# Reading the interface of a GhoS minibinder

A glutamate at the end of a helix places a negative charge beside a patch of leucines on the endoribonuclease GhoS from Enterobacterales. This site, which extends over a short strand and neighboring loops, is the target of an 89-residue helical minibinder.

Target sequence: MSQSAIACYVVTFSYPQADLAENAKLNNQLMLEGFATTVADSDGIPHELGPNSYAITSLQDKSDVERLAQALGKVALGQEPEVEAVLRDEYFTQLWAARNPSKGRS

Starting binder: SPFSFAEYRRRLRRVVEASGDAQAFIVAHEALRIAMLWERGQLPEEEARRQFAGVLRRARALSAPVRRVLEEFVRDFRGYMARKRRARQ

Folding the sequences together gives this model.
């Protein structure tokens, strides 16, 4: 069960302002490790992620993905960023809720 | 006995967490990712073996507990790949 549980996560980074070179270094490091700047919804339609968000498909759980992202941020930025990983379906649920705040009454 | 990815993932997590070393997290991730890509048919066996060699080279700089689990993982996964290849013939 856990051996074959592959999941897609959207990981959002928060860190003190860094210059363009540091931001590019983080982007490059993440892309080398299999992070992407787009994520597909349940219909297979790709969505561009924000400037501080990346998607990764992994066999590891949420906490392991967050620790990986922290490690990559530390290597790229020289400081450990705050990170939050959510499952892809949770990301789209949150995105839909943010676009339709009146629906949250139901 | 059959190869257990879940057991190795758990063993790697334990030793990597104990190390407190950011590089150990990254190298362990790369090892697990190579295995995942091969299992999904997205990485040829020859390339997976080449990339595992890179993991072992980087593991030389890690603490002994992490290095040993990575070495065992790569050895056992290489055997698993070979067994799966022969079973398809």
């Amino acid at each position: 069960m856990s051996q074959s549980a592959i999941a897609c996560y959207v990981v959002t980074f928060s860190y003190p302002q860094a210059d363009l070179a540091e931001n590019a270094k983080l982007n490059n490091q993440l892309m080398l490790e299999g992070f992407a700047t787009t994520v597909a919804d349940s219909d297979g339609i790709p969505h561009e992620l924000g400037p501080n968000s990346y998607a990764i498909t992994s066999l590891q759980d949420k906490s392991d993905v967050e620790r990986l992202a922290q490690a990559l941020g530390k290597v790229a930025l020289g400081q450990e960023p705050e990170v939050e990983a959510v499952l892809r379906d949770e990301y789209f649920t949150q995105l839909w809720a943010a676009r339709n705040p009146s629906k949250g009454r139901s | 006995s059959p190869f257990s990815f879940a057991e190795y993932r758990r063993r790697l997590r334990r030793v990597v967490e104990a190390s407190g070393d950011a590089q150990a997290f990254i190298v362990a991730h790369e090892a697990l990712r190579i295995a995942m890509l091969w299992e999904r048919g997205q990485l040829p066996e020859e390339e997976a073996r080449r990339q595992f060699a890179g993991v072992l080279r980087r593991a030389r700089a890690l603490s002994a507990p992490v290095r040993r689990v990575l070495e065992e993982f790569v050895r056992d996964f290489r055997g698993y790949m070979a067994r799966k290849r022969r079973a398809r013939q």

All structures and effects on binding here are computed, so they are plausible estimates rather than measurements. Each variant is made from, and compared with, the best design so far, called the template.

## 1. Phe25Ala

Phe25Ala is predicted to bind far better. In the binder's second helix, the phenylalanine rests against target Arg67, whereas alanine only grazes target Leu68 and Ala71. Binder Glu39 also gains a contact with target Met1. The ring may be too bulky to let the two helices settle together. This variant becomes the template.

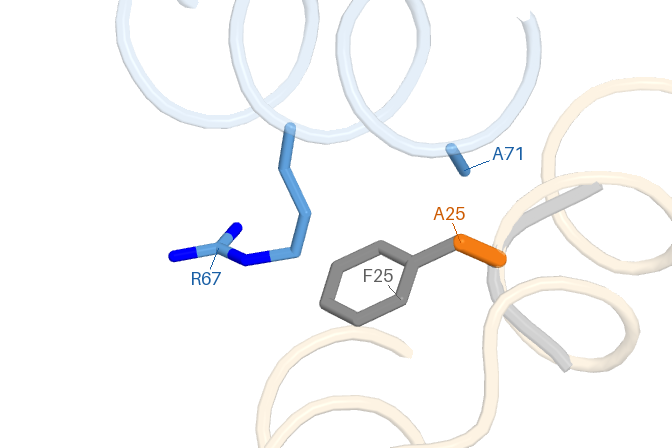
Phe25Ala is shown with the old side chain in gray, the new one in orange, and target Arg67 and Ala71 in blue. In every panel, a dashed line is a polar contact in that particular model; only those that persist from model to model count as bonds in the text.

## 2. Arg33Asn

With Arg33Asn, predicted binding is greatly reduced. The binder's Arg33, on helix 2, lies against the target's Glu33, the glutamate beside the leucine patch. With asparagine there, the binder has no reliable placement, perhaps because a short, neutral side chain cannot substitute for arginine's reach and charge.

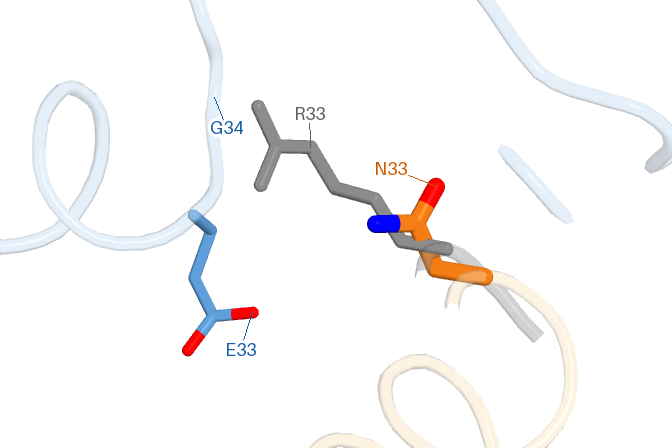
Arg33Asn is shown beside target Glu33 and Gly34.

## 3. Glu17Arg + Arg33Gln

Glu17Arg + Arg33Gln is far inferior by the score. On helix 1, binder Glu17 forms a salt bridge with target Arg67. Arginine bridges to target Asp64 instead, but brings its positive charge close to that of Arg67. Meanwhile, binder Gln33 only brushes target Glu33 and the strand from Ile56 to Ser58. Either charge repulsion or looser packing could be responsible, and a new contact between binder Ile26 and target Val75 does not compensate.

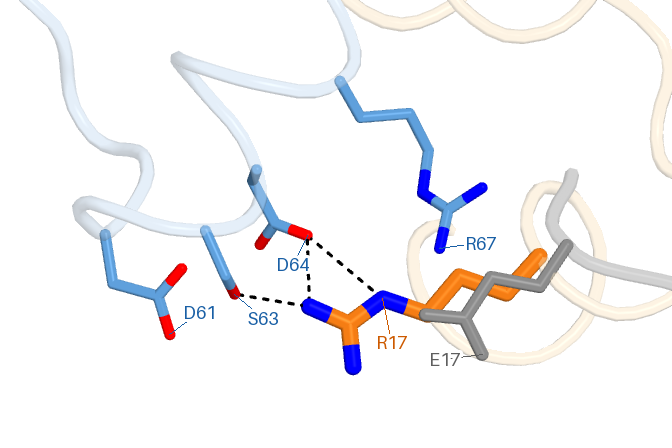
Glu17Arg is shown with target Asp61, Ser63, Asp64 and Arg67.

## 4. Glu30Arg

Glu30Arg leaves predicted binding essentially unchanged. On helix 2, it turns a like-charge encounter with target Glu33 into a salt bridge. At the same time, binder Arg33 leaves that glutamate and hydrogen-bonds to the backbone of target Thr57. One interaction may simply be traded for another, and the template keeps Glu30.

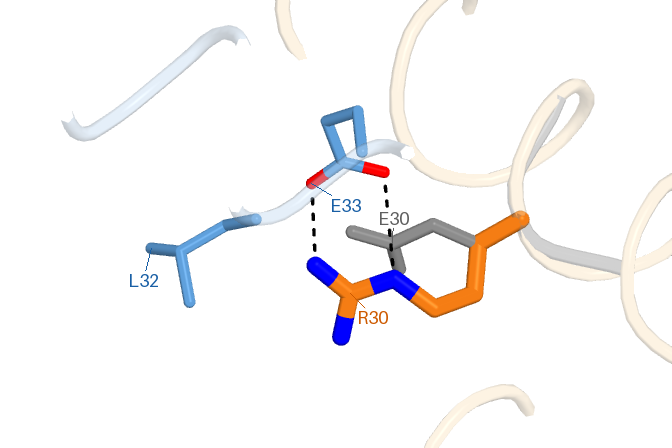
Glu30Arg is shown near target Leu32 and Glu33.

## 5. Glu17Arg + Ile26Arg

Glu17Arg + Ile26Arg is predicted to be very harmful. In the template, Glu17 pairs with target Arg67, while Ile26 on helix 2 nestles against target Ala71 and Leu72. The variant yields no dependable complex. Arginine plausibly suits neither a positive neighbor nor a nonpolar patch, but the two effects cannot be separated.

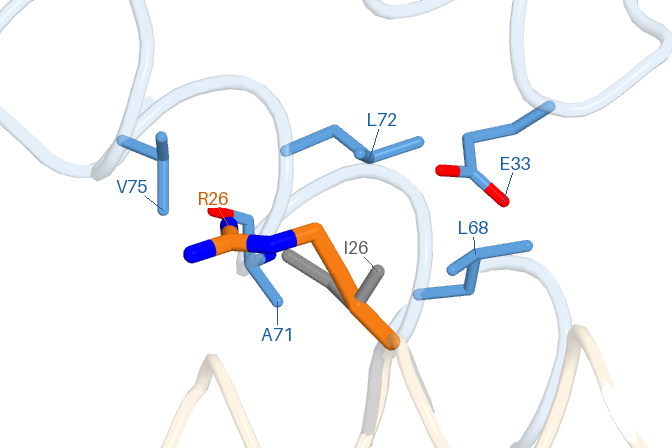
Ile26Arg is overlaid on the template's pose, with target Glu33, Leu68, Ala71, Leu72 and Val75.

## 6. Ala22Pro

Ala22Pro is predicted to be helpful. Both residues touch target Ala71, so the contacts alone do not explain the gain. Position 22 lies near the start of binder helix 2, where proline's restricted backbone is often well accommodated and may steady the first turn. Pro22 joins the template.

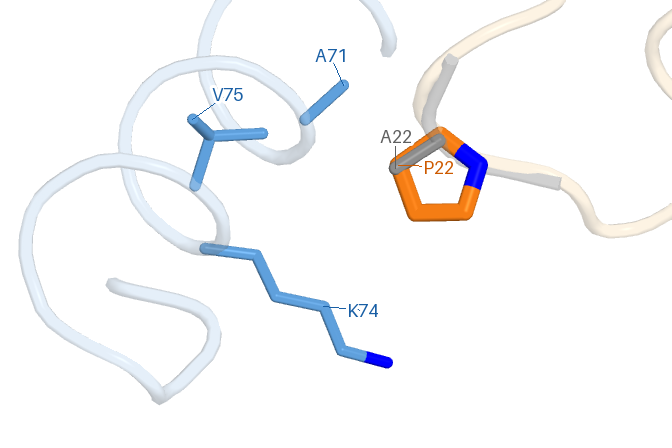
Ala22Pro is shown with target Ala71, Lys74 and Val75.

## 7. Glu17Asp

Glu17Asp is predicted to bind worse. Aspartate retains both the packing and the salt bridge with target Arg67. Nearby, however, binder Arg13 loses its packing against target Asp64 and sits close to the positive Arg67. Shortening the acid by one carbon may unsettle this cluster of charges, and Glu17 stays.

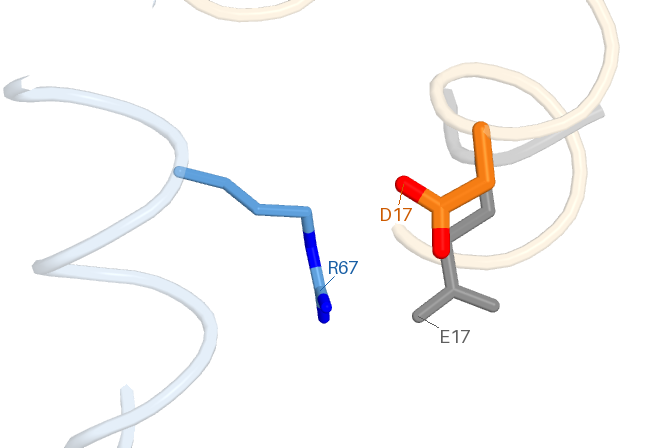
Glu17Asp is shown opposite target Arg67.

## 8. His29Leu

His29Leu sharply reduces predicted binding. Midway along binder helix 2, histidine hydrogen-bonds to the backbone of target Glu33 and fits against that residue and Leu68. Leucine's side chain cannot make this bond. The binder shifts, with Leu29 meeting target Asp64, Arg67 and Leu68 and making a backbone hydrogen bond to Gln60.

Binder Arg9 gains salt bridges to target Asp61 and Asp64, but binder Phe5 loses its packing on target Leu59, Arg9 its bond to that leucine's backbone, and Arg13 its bridge to target Asp61. The histidine probably helps position the whole interface.

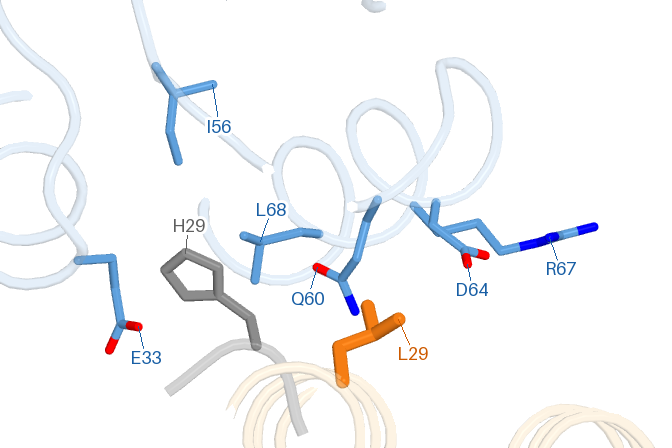
His29Leu is shown among target Glu33, Ile56, Gln60, Asp64, Arg67 and Leu68.

## 9. Phe5Leu + Arg13Ser

Phe5Leu + Arg13Ser improves predicted binding. Both replacements lie on helix 1. Leucine preserves phenylalanine's contact with target Leu59, which binder Arg9 now also leans against. Serine exchanges arginine's salt bridges to target Asp61 and Asp64 for a hydrogen bond to Asp64. Smaller side chains may seat this helix more comfortably, although neither replacement can be credited alone. Both are carried forward.

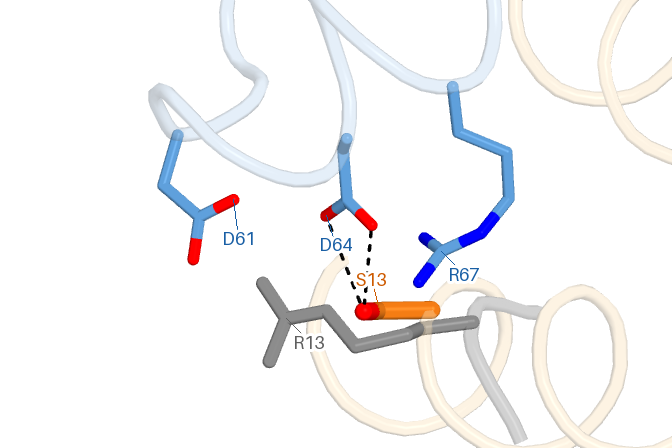
Arg13Ser is shown with target Asp61, Asp64 and Arg67.

## 10. His29Met

His29Met is predicted to bind much worse. Methionine is flexible and could in principle cover target Leu68, yet no convincing binding arrangement emerges. Like leucine, it cannot reproduce histidine's hydrogen bond to the backbone of target Glu33, which suggests that nonpolar bulk is insufficient here.

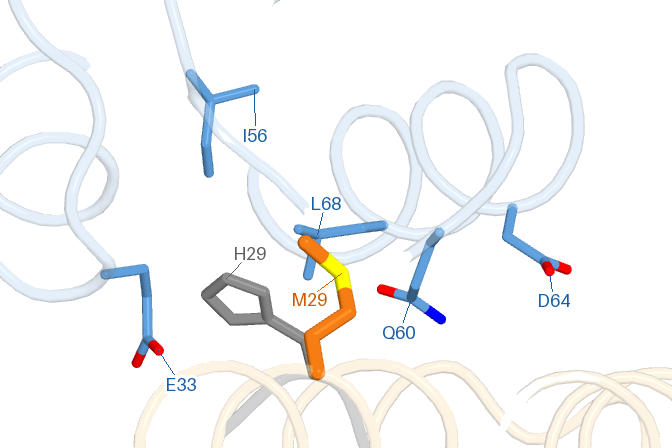
His29Met is superimposed on the template's pose, beside target Glu33, Ile56, Gln60, Asp64 and Leu68.

## 11. Gln23Glu + His29Asp

By the score, Gln23Glu + His29Asp is far inferior. The template's Gln23, early in helix 2, only skims target Val75, while His29 engages target Glu33 directly. The variant's position on the target is uncertain. Swapping histidine for an acid beside that glutamate is the likelier cause, though the replacement at position 23 may contribute.

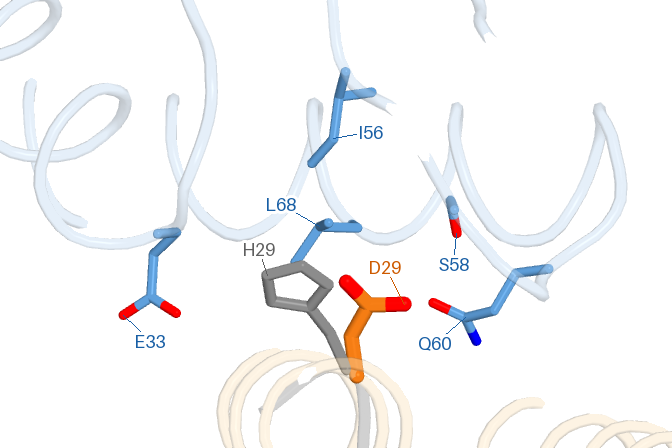
His29Asp is laid onto the template's pose, with target Glu33, Ile56, Ser58, Gln60 and Leu68.

## 12. Ile26His + Arg33Tyr

Predicted binding falls steeply with Ile26His + Arg33Tyr. A polar ring replaces the isoleucine facing target Ala71 and Leu72, and a neutral aromatic replaces the arginine along target Glu33. Either could spoil the fit of helix 2, but the modelled complex is too uncertain to reveal new contacts.

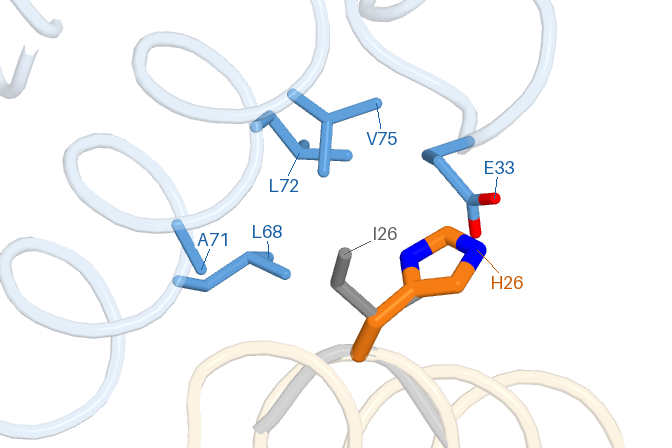
Ile26His is overlaid on the template's pose, near target Glu33, Leu68, Ala71, Leu72 and Val75.

## 13. Arg40Gln

Arg40Gln is predicted to be harmless, with no clear gain. Toward the far end of binder helix 2, either side chain lies against target Ile6. This contact probably depends on the carbon stem that both offer, with little need for charge. The template retains Arg40.

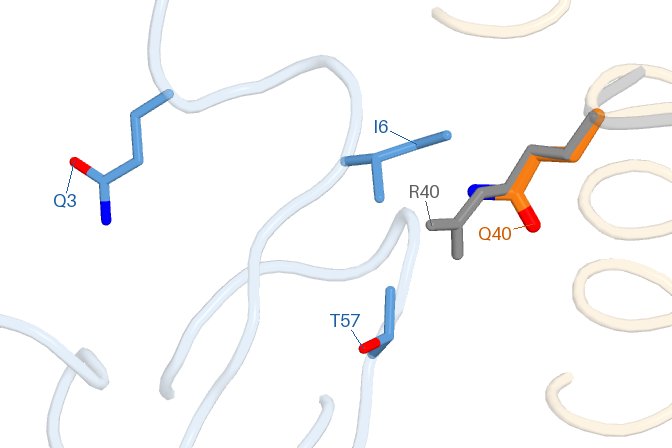
Arg40Gln is shown with target Gln3, Ile6 and Thr57.

## 14. Arg33Leu + Tyr80Phe

Arg33Leu + Tyr80Phe is predicted to be strongly harmful. The arginine that meets target Glu33 is gone, and the binder can no longer be placed with confidence. Binder Tyr80, on helix 4, has no consistent contact with the target. Suspicion therefore falls on position 33, in keeping with Arg33Asn, although this pair does not isolate it.

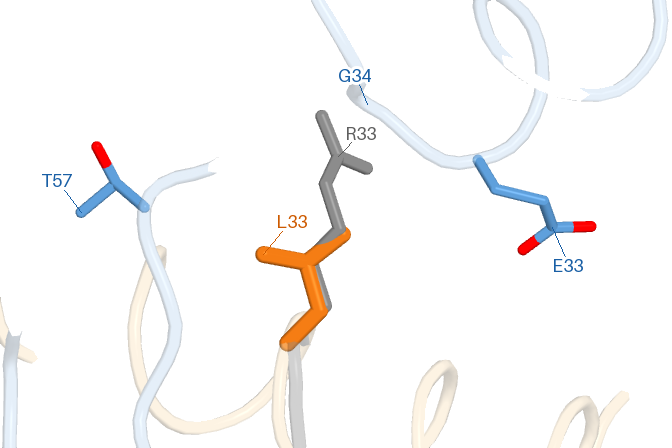
Arg33Leu is superimposed on the template's pose, beside target Glu33, Gly34 and Thr57.

## 15. Arg9Ile + Glu39Tyr

With Arg9Ile + Glu39Tyr, predicted binding is about the same. On helix 1, arginine's packing against target Leu59 gives way to isoleucine's faint contact with target Ser4 and Leu59. Position 39 on helix 2 has no lasting target partner before or after. Both positions appear tolerant, and neither replacement is kept.

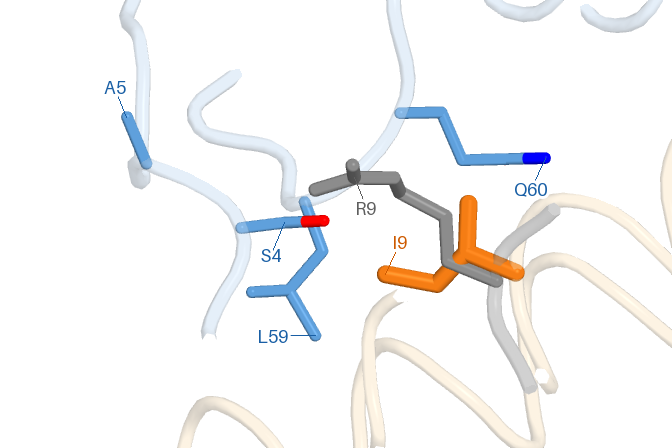
Arg9Ile is shown near target Ser4, Ala5, Leu59 and Gln60.

## 16. Ile26Met + Glu39Ala

Ile26Met + Glu39Ala is predicted to bind far worse. Methionine still reaches target Leu72 but loses Ala71, while position 39 remains without a steady partner. Binder Arg9 also parts from target Leu59, and binder Glu30 from target Glu33. Isoleucine's compact, branched shape may matter as well as its hydrophobicity, though an effect of Glu39Ala cannot be excluded.

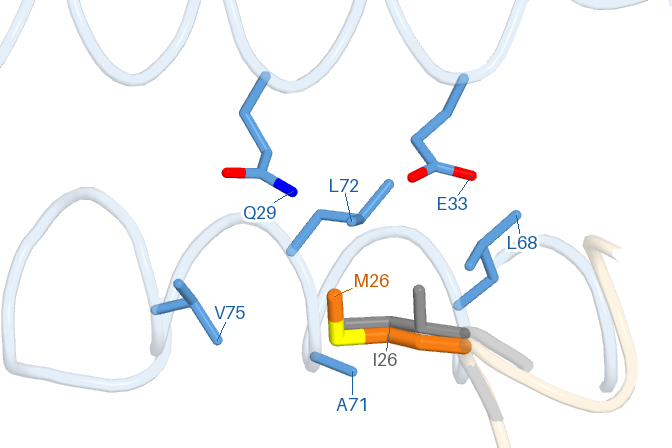
Ile26Met is shown with target Gln29, Glu33, Leu68, Ala71, Leu72 and Val75.

## 17. Ile26Tyr

Ile26Tyr greatly reduces predicted binding. Isoleucine sits against target Ala71 and Leu72, whereas tyrosine gives no trustworthy bound structure. Its large ring probably does not fit this patch. Because the replacement is made alone, it supports the idea that position 26 contributes to the losses in the earlier pairs that alter it.

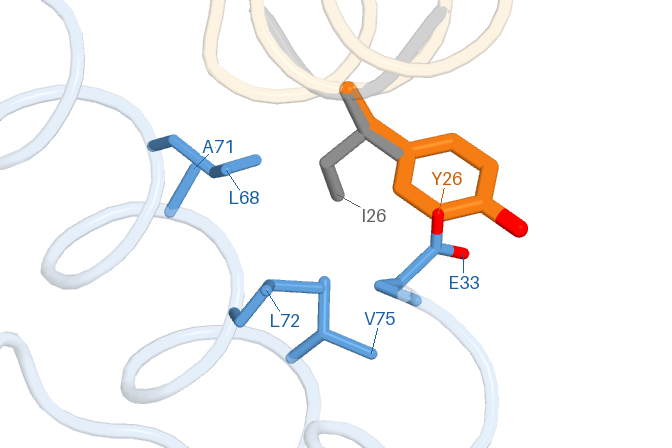
Ile26Tyr is laid onto the template's pose, among target Glu33, Leu68, Ala71, Leu72 and Val75.

## 18. Tyr80Asn

Tyr80Asn is predicted to be roughly neutral. Neither residue on binder helix 4 makes a persistent contact with GhoS, which probably explains why so large a chemical change matters so little. The template stays as it is.

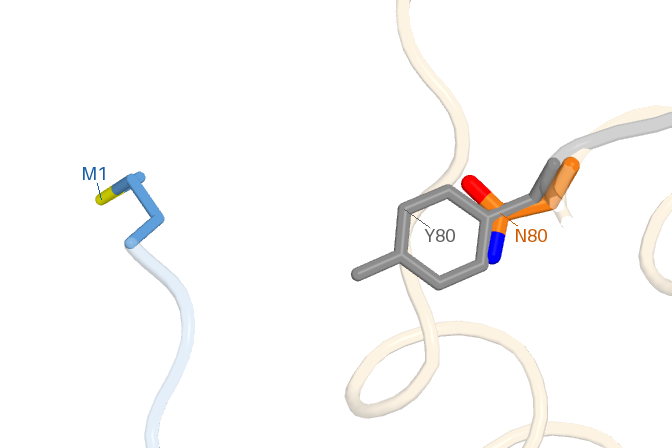
Tyr80Asn is shown with target Met1.

## The resulting design

The best design carries Phe5Leu + Arg13Ser + Ala22Pro + Phe25Ala. It is predicted to bind far better than the starting binder, and its interface is modelled with confidence.

Final sequence: SPFSLAEYRRRLSRVVEASGDPQAAIVAHEALRIAMLWERGQLPEEEARRQFAGVLRRARALSAPVRRVLEEFVRDFRGYMARKRRARQ

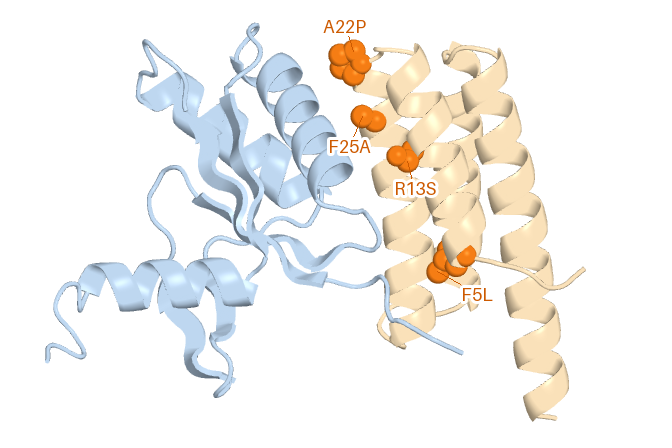
The whole final complex shows the target in pale blue, the binder in pale orange, and side chains that differ from the start as orange spheres.

## What GhoS wants from a binder

The predictions favor an interface centered on binder helix 2. Position 26 calls for a compact, branched hydrophobe, isoleucine, against target Ala71 and Leu72. His29 combines packing with a hydrogen bond to the backbone of target Glu33, and binder Arg33 lays a long, positive side chain against the same glutamate. Every variant that alters one of these positions is predicted to bind far worse. Nearby, a small alanine is favored at 25 and proline at 22. Binder Leu32 and Met36 cover the region around target Leu59, but their preferences are untested.

On helix 1, the predictions favor Glu17 opposite target Arg67, and the pairing of Leu5 against target Leu59 with Ser13 bonded to target Asp64. Binder positions 9, 30, 39, 40 and 80 appear more forgiving.

They argue against a bulky ring at 25, a shorter acid at 17, longer or ring-shaped side chains at 26, nonpolar or acidic substitutes at 29, and neutral ones at 33. Overall, they reward fit along helix 2 more than additional salt bridges.